Researcher: The target is a bacterial ADP-ribosylglycohydrolase: MGVSCYTVSVIKKERCCSYDRSGNRRYRGPRFEFCGIKTKHFDLLDPNCFFTDDTVMTAAVAKALMALGKEIISKPAENRLKIETALISQMRSFGKKYPNAGYGTRFSLWLRAKQPKPYGSFGNGSAMRVSPCALAANSIQNALELAEISASVTHNHPEGVKGAKAVAAAVYLARHGSSKAQIKEFIESYFYKFDFTLAKIRPGYSFNETCQGSVPEAIEAFLESTSFEDALRNAVSLGGDSDTIAAITGSIAFAFFDRDPSSRLGDAVLIRRAQYCLTPELRKIVRDFEEFIKE

The starting design is an 82-residue minibinder: MAKSKLSAKLSPAEKKFVKKVKKDYKDGLSKSEIELLEETLEVFKDEIPKLAKYFEEVRKKHPNLSLEETLKKAMNKVWEEE

Predicted starting complex, target first:
Amino acid sequence: MGVSCYTVSVIKKERCCSYDRSGNRRYRGPRFEFCGIKTKHFDLLDPNCFFTDDTVMTAAVAKALMALGKEIISKPAENRLKIETALISQMRSFGKKYPNAGYGTRFSLWLRAKQPKPYGSFGNGSAMRVSPCALAANSIQNALELAEISASVTHNHPEGVKGAKAVAAAVYLARHGSSKAQIKEFIESYFYKFDFTLAKIRPGYSFNETCQGSVPEAIEAFLESTSFEDALRNAVSLGGDSDTIAAITGSIAFAFFDRDPSSRLGDAVLIRRAQYCLTPELRKIVRDFEEFIKE
Amino acid sequence: MAKSKLSAKLSPAEKKFVKKVKKDYKDGLSKSEIELLEETLEVFKDEIPKLAKYFEEVRKKHPNLSLEETLKKAMNKVWEEE
């Protein structure tokens, strides 16, 4: 179900290794520099997998929504302050519990500030954490409203909000039976045009952590896919900010392909392997959220 | 900007640090970099000498890093001592 959106963000991508002046091997995280895989032929899961900030913050958003409950989140205009407060509290709590997950610089400051304020970001961090808002929503409008609130506590730049809303719309429509053509049409009407293909852009696509420079590409990776695994391979094959792009792509693709029982059978090993990379706390949140969204 | 902390209400330690940053990045700071620096000063206002020390260490070890990357490493060093 939507639970696998958290586990997708632990799927390993290739890391570019470098050496410092002392000859020590130096790990380069996905946000700074990545050598970039430009093919779809690679090992998707590594025995040494680890989760990053997209997993931690997605879980924090899910935890906040569960704590608020369905009644409150179904009425976001009336409950905006309560929803903002719960999101801020859980994201900051989880950021402190998992301090080494690879947060962006502005977000790191936000986690530590005495009085956290939105900081006008248009980074894709808003889009990477948004899927629980769509999964818990009772309508497309509710999904869009929750997405806007979840972005606005940090990424309140119009592009940051737009990216989060676009991903939430795609996840909601995918979960509720829309075809890829219907999803594409909705996103093109309100958010982004898809006047490109992965094949055309892959050779020149490079690291871009903005919503406008990554969210359309992540959605296109889903649109061109034939399965959940294929969607993830599409996303990673672009290079750039691969783990965040794959997290966004995977949240949409899982909601879409999990509707087909034959897809569930083919993906089960991949999903189970990714979930074993989570801490017991994160796995519990995933299971609890699955129960929460059934209601 | 009328309300920029870089222009109005800096402690002596903050002024010294800002001067060092401007000296180290002579090509100028973008609007985004100025905002980052302002946020950094607010969060670290009681720890500016320590931040400045680690900033200089990171500059020495990694002279080609951007301001953002340098600040991130320095901030992490301060937080590791907490």
């Amino acid at each position: 179900m939507g639970v696998s959106c958290y586990t997708v963000s632990v799927i390993k991508k290739e890391r570019c290794c470098s050496y410092d002046r002392s000859g020590n091997r130096r790990y380069r995280g996905p946000r700074f520099e990545f050598c970039g895989i430009k093919t779809k032929h690679f090992d998707l899961l590594d025995p040494n997998c680890f989760f990053t900030d997209d997993t931690v913050m997605t879980a924090a958003v899910a935890k906040a929504l569960m704590a608020l409950g369905k009644e409150i989140i179904s009425k976001p205009a009336e409950n905006r302050l309560k929803i903002e407060t719960a999101l801020i509290s859980q994201m900051r709590s989880f950021g402190k519990k998992y301090p080494n997950a690879g947060y962006g610089t502005r977000f790191s400051l936000w986690l530590r500030a005495k009085q956290p304020k939105p900081y006008g970001s248009f980074g894709n961090g808003s889009a990477m954490r948004v899927s629980p808002c769509a999964l818990a929503a009772n309508s497309i409008q509710n999904a869009l409203e929750l997405a806007e609130i979840s972005a606005s506590v940090t990424h309140n730049h119009p592009e940051g909000v737009k990216g989060a809303k676009a991903v939430a719309a795609a996840v909601y429509l995918a979960r509720h039976g829309s075809s890829k053509a219907q999803i594409k049409e909705f996103i093109e009407s309100y958010f982004y045009k898809f006047d490109f293909t992965l094949a055309k852009i892959r050779p020149g696509y490079s690291f871009n952590e903005t919503c406008q420079g990554s969210v359309p590409e992540a959605i296109e990776a889903f649109l061109e896919s034939t399965s959940f695994e294929d969607a993830l391979r599409n996303a990673v094959s672009l290079g750039g900010d691969s783990d965040t792009i794959a997290a966004i792509t995977g949240s949409i693709a899982f909601a879409f392909f999990d509707r087909d029982p034959s897809s569930r059978l083919g993906d089960a090993v991949l999903i189970r392997r990714a979930q074993y990379c989570l801490t017991p706390e994160l796995r519990k949140i995933v299971r609890d959220f699955e129960e929460f969204i059934k209601e | 900007m009328a309300k920029s902390k870089l222009s109005a209400k800096l402690s002596p330690a903050e002024k010294k640090f800002v001067k060092k940053v401007k000296k180290d990045y002579k090509d100028g700071l973008s609007k985004s970099e100025i905002e980052l620096l302002e946020e950094t000063l607010e969060v670290f206002k009681d720890e500016i000498p320590k931040l400045a020390k680690y900033f200089e260490e990171v500059r020495k070890k990694h002279p080609n890093l951007s301001l953002e990357e340098t600040l991130k490493k320095a901030m992490n060093k301060v937080w590791e001592e907490e």

How does it sit?

Modeller: All structures and binding effects here are computed, not measured. Binder helices 2 and 4 face the target helix bearing T105, R106, S108, L109 and R112. Binder L36 rests on T105, while V43, F44 and M75 gather around L109. Binder E35 and E39 form salt bridges with R106, and E82 forms one with R112.

Researcher: Binder T40 grazes target L109, and E68 packs against and hydrogen-bonds to target T105. What do T40A and E68D do to the interaction?

Modeller: They are predicted to tighten it greatly, making this mutant the current lead. The pose shifts, A40 and E39 settle against target L109, and D68 keeps both contacts with T105. Shorter side chains may allow a closer fit, though neither mutation can be credited alone.

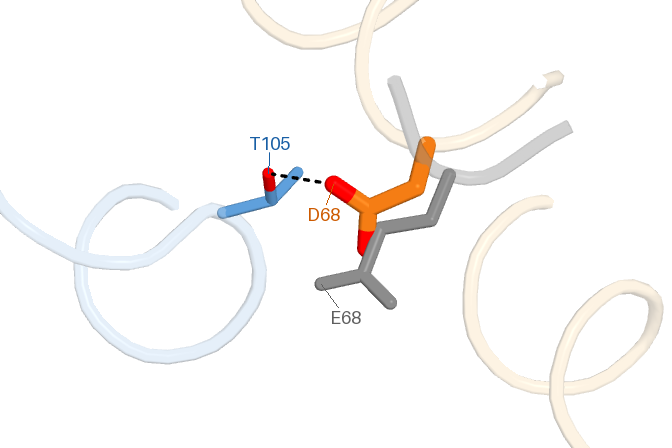
E68D beside target T105, with the old side chain gray, the new one orange and target residues blue. The close-ups each come from a single predicted structure, whose polar contacts are dashed; some don't hold up in repeat predictions, and the text doesn't count them.

Researcher: Binder E39 now touches target L109 as well as pairing with R106, and D68 bonds to target T105. Do E39I and D68N leave binding intact?

Modeller: No, predicted binding is severely impaired, and the lead stands. No reliable pose emerges. Losing two negative charges near target R106 may hurt, but there are no contacts to judge by.

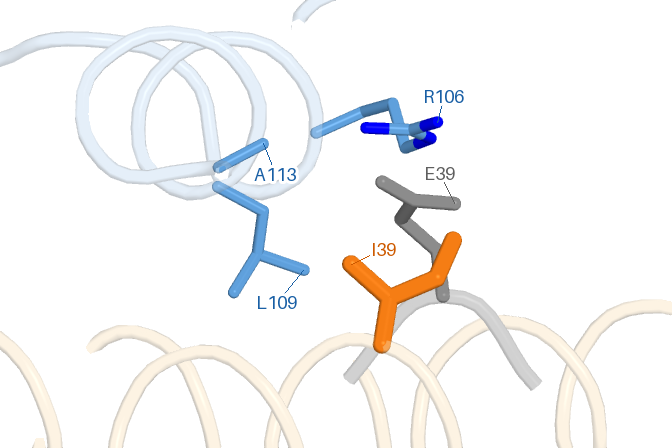
E39I with target R106, L109 and A113.

Researcher: D68T changes that same partner of target T105, and E80L changes a helix 4 residue without lasting contact. Is binding preserved, improved or reduced?

Modeller: Sharply reduced in the prediction, so neither is kept. The binder's placement is again uncertain. Branched, neutral threonine may be a poor substitute for aspartate, although E80L could contribute.

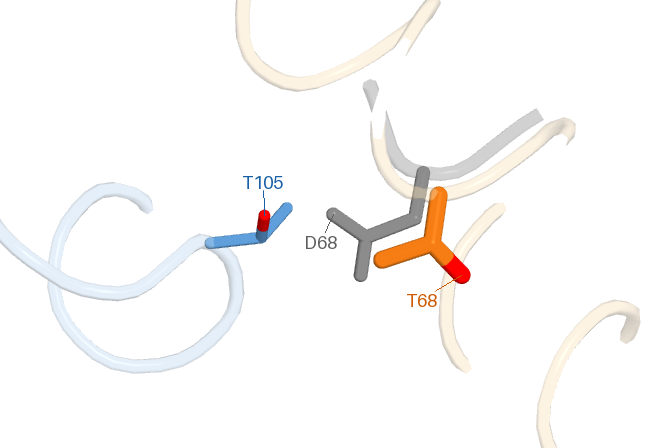
D68T with target T105.

Researcher: Binder V43 lies against target L109, R112 and A113, E69 has no steady partner, and E82 pairs with target R112. What's the verdict on V43S, E69D and E82K?

Modeller: Unfavorable: much weaker computed binding, so the lead stays. S43 only brushes target L109, K82 loses the salt bridge, and binder L36 and E39 lose packing as the pose moves. Binder D69 gains a salt bridge to target R28, and W79 reaches target L109. Those gains probably cannot offset the lost nonpolar contact and charge pairing.

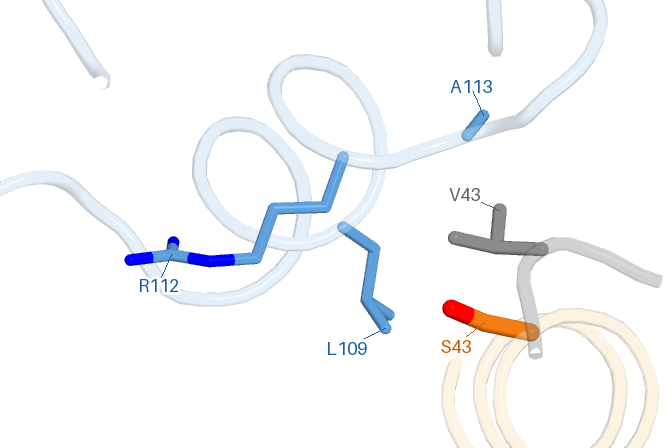
V43S with target L109, R112 and A113.

Researcher: Binder E39 contacts target R106 and L109, E69 is unengaged, and K72 touches target T105 and bonds to Y103's backbone. How do E39T, E69Q and K72N affect the interaction?

Modeller: They tighten the modelled interaction, and this becomes the current lead. N72 keeps lysine's contacts and adds a hydrogen bond to target T105, which also gains a backbone hydrogen bond with binder D68 and packing from M75. T39 stays on target L109 without the salt bridge, and Q69 remains free. A snugger fit around T105 plausibly explains the joint gain.

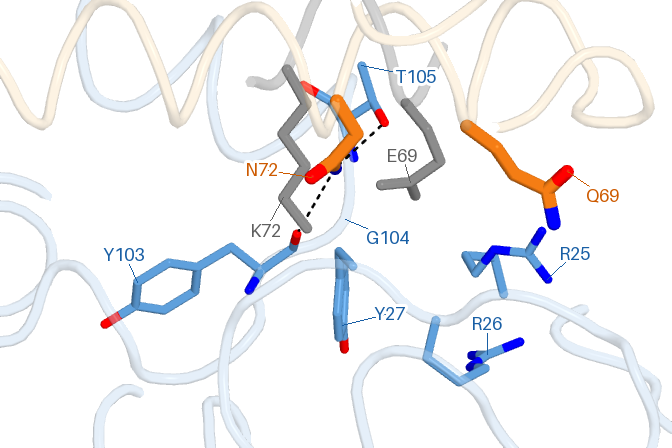
K72N and E69Q with target R25, R26, Y27, Y103, G104 and T105.

Researcher: Neither N76 nor E80, on binder helix 4, holds a target contact. Do N76L and E80N leave binding intact?

Modeller: Yes, and they are predicted to improve it, so both join the current lead. In a shifted pose, N80 hydrogen-bonds to target N100, and L76 skims target P99 and N100. Together they seem to extend the interface onto that loop.

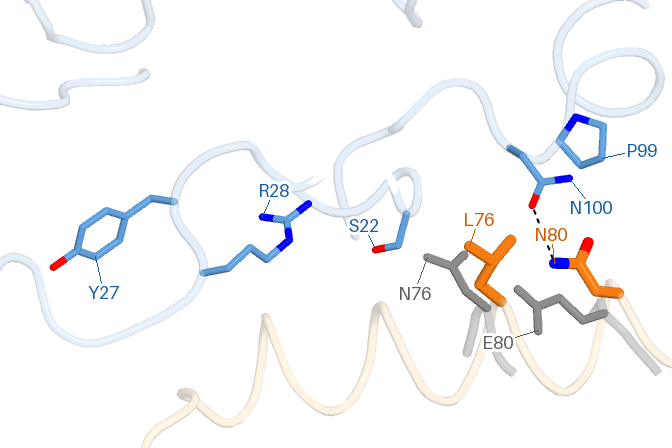
E80N and N76L with target S22, Y27, R28, P99 and N100.

Researcher: Binder A8 is an unengaged loop residue, and F44 on helix 2 just reaches target L109. Is binding preserved, improved or reduced following A8F and F44Y?

Modeller: Preserved, by prediction, and the lead is unchanged. F8 finds no partner. Y44 lies against target L109 and R112, while binder W79 trades target S108 for K96, suggesting that contact is merely redistributed.

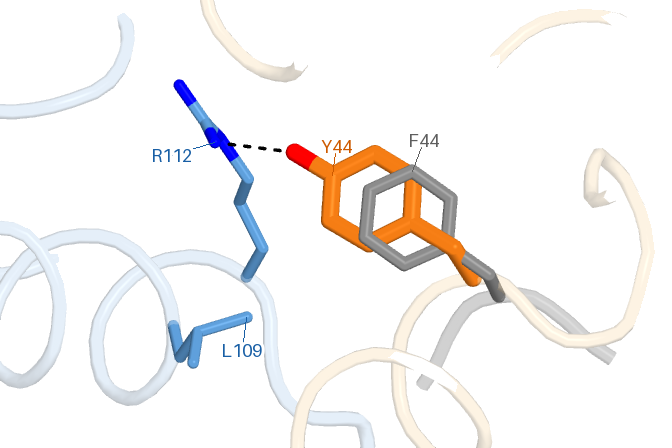
F44Y with target L109 and R112.

Researcher: Binder W79 covers target S108 and R112, and N80 bonds to target N100. What's the verdict on W79I and N80Q?

Modeller: Indifferent: no real change is expected, and neither is adopted. Q80 keeps the bond, while I79 only grazes target P99 and R112. Binder F44 settles onto target L109 and R112, and binder E47 pairs with R112, perhaps compensating for the missing ring.

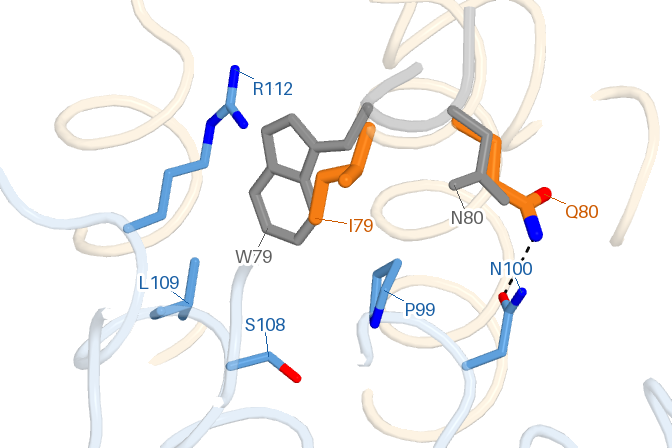
W79I and N80Q with target P99, N100, S108, L109 and R112.

Researcher: Binder Q69 has no stable contact, and L76 lightly touches target P99 and N100. What do Q69N and L76F do to the interaction?

Modeller: They loosen it in the model, so the lead holds. N69 stays free, and F76 presses on target N100, whose hydrogen bond with binder N80 disappears. The bulkier ring may displace that bond, though its effect isn't isolated.

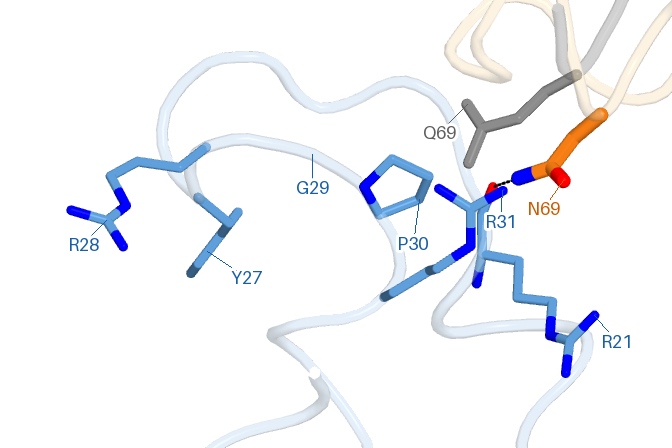
Q69N with target R21, Y27, R28, G29, P30 and R31.

Researcher: Binder A40 sits against target L109, while D68 bonds to target T105 and L71 packs against it. Does binding survive A40H, D68R and L71I?

Modeller: It is predicted to suffer badly, and the mutant is dropped. Without a trustworthy pose, the cause is conjecture: histidine and arginine may crowd sites suited to short side chains, and arginine brings positive charge near target R106.

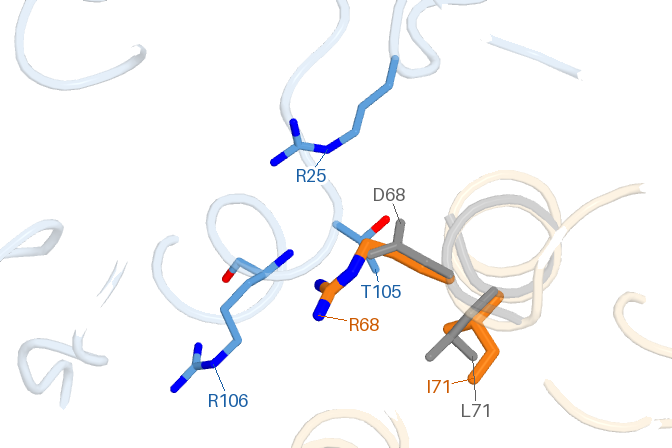
D68R and L71I laid onto the earlier design's pose, with target R25, T105 and R106.

Researcher: Binder loop residue Y25 has no steady partner, and F44 brushes target L109. Is binding preserved, improved or reduced with Y25F and F44Y?

Modeller: Computed binding is preserved, and the lead stays. F25 remains unengaged, and Y44 meets target L109 and R112. Binder E47 pairs with R112, while W79 leaves target S108 for K96 and P99. The added contacts bring no evident benefit.

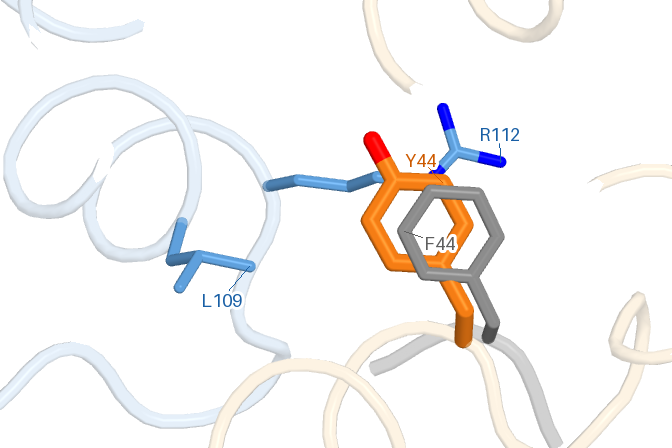
F44Y beside target L109 and R112.

Researcher: What's the verdict when F44Y, beside target L109, accompanies A2S and T70S, at unengaged loop and helix 4 positions?

Modeller: Indifferent: predicted binding hardly moves, and none is kept. Neither serine engages. Y44 and E47 make the same contacts as in the previous mutant, and binder W79 swaps target S108 for P99, possibly another even trade.

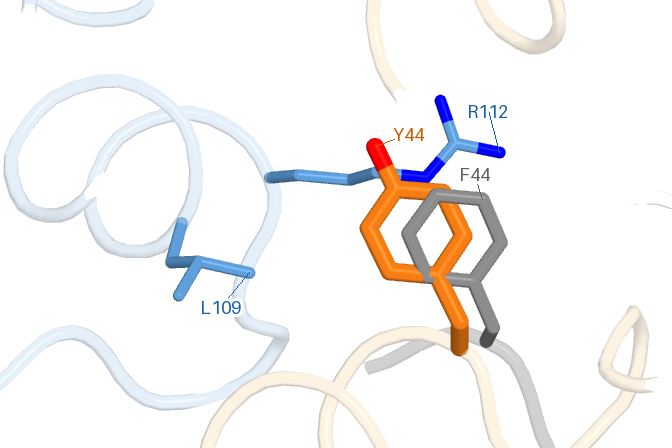
F44Y shown with target L109 and R112.

Researcher: Binder S32 originally had a backbone hydrogen bond with target R106, but now, like loop residue S7, lacks steady contact. What do S7K and S32E do to the interaction?

Modeller: Nothing notable; the modelled interaction holds, as does the lead. The pose shifts, but neither new charge finds a target partner, which probably explains it.

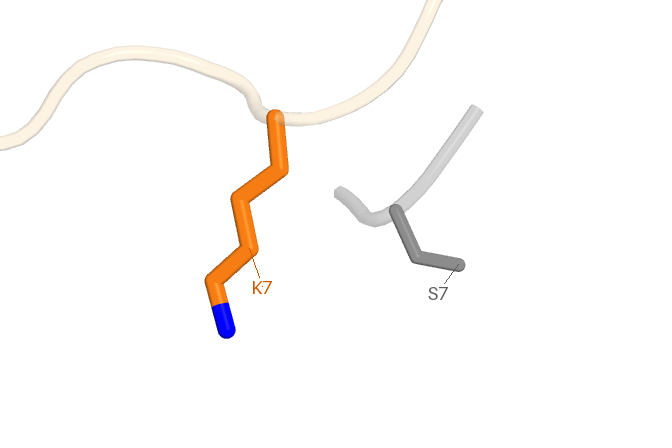
S7K, with the old binder laid onto the new pose and no target residue near enough to draw.

Researcher: Binder A2 and helix 1 residue K23 make no lasting contact, while F44 grazes target L109. Do A2S, K23R and F44Y leave binding intact?

Modeller: Yes, essentially untouched in the prediction, so the lead remains. S2 and R23 stay free. Y44 again meets target L109 and R112, binder E47 pairs with R112, and W79 exchanges target S108 for L111. Every tyrosine mutant at 44 loses that S108 contact, which may cancel its gains.

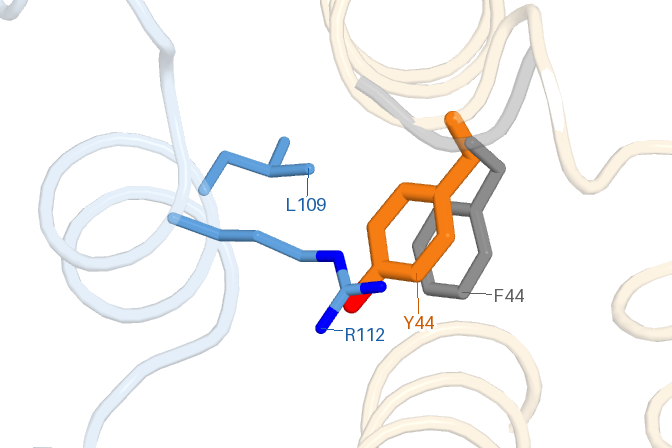
F44Y alongside target L109 and R112.

Researcher: Binder K9 and D27 sit in loops without steady target contacts. Is binding preserved, improved or reduced following K9P and D27G?

Modeller: It is expected to be preserved, and neither is carried forward. The pose shifts, but neither residue engages, so these loops seem to tolerate altered backbone flexibility.

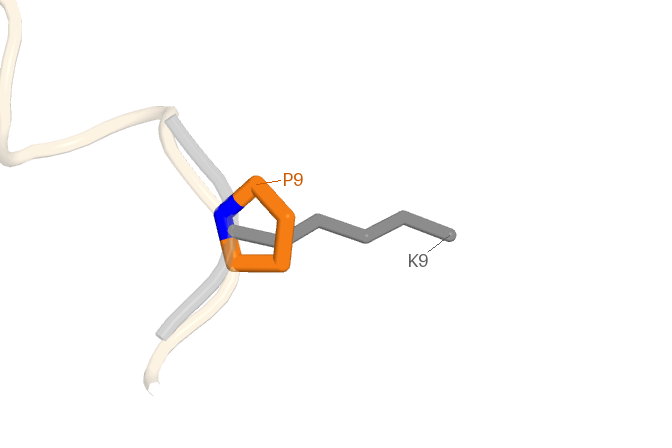
K9P, with no target residue close enough to draw.

Researcher: Which design is best overall?

Modeller: The one carrying E39T, T40A, E68D, E69Q, K72N, N76L and E80N, predicted to bind far better than the start, with a confidently modelled interface: MAKSKLSAKLSPAEKKFVKKVKKDYKDGLSKSEIELLETALEVFKDEIPKLAKYFEEVRKKHPNLSLDQTLNKAMLKVWNEE

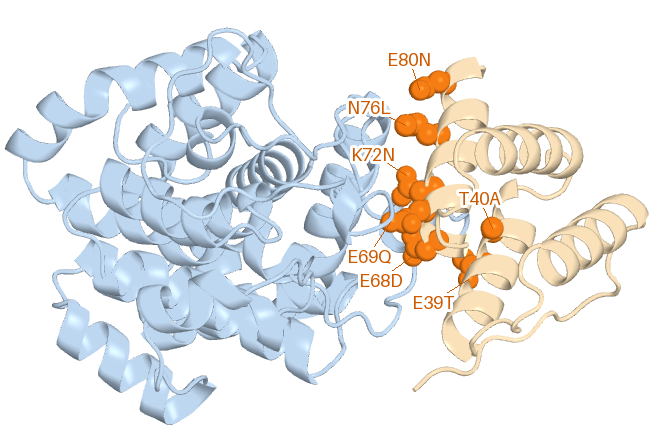
The final complex, with the target pale blue, the binder pale orange and side chains that differ from the start as orange spheres.

Researcher: What does this target want from a binder?

Modeller: The predictions favor two helices fitted closely around target T105 and L109. On binder helix 2, that means nonpolar L36 and V43 with compact T39 and A40. On helix 4, short polar D68 and N72 hydrogen-bond to T105, while L71 and M75 pack around it. An amide at binder 80, asparagine or glutamine, reaches target N100, with leucine nearby at 76. Binder positions 44 and 79 and the unengaged loops look more forgiving.

Because mutations came in groups, individual preferences are inferences. Still, the predictions disfavor mutants that remove the acid at binder 68, put a small polar residue at 43 while reversing the charge at 82, or add bulky rings at 40 or 76.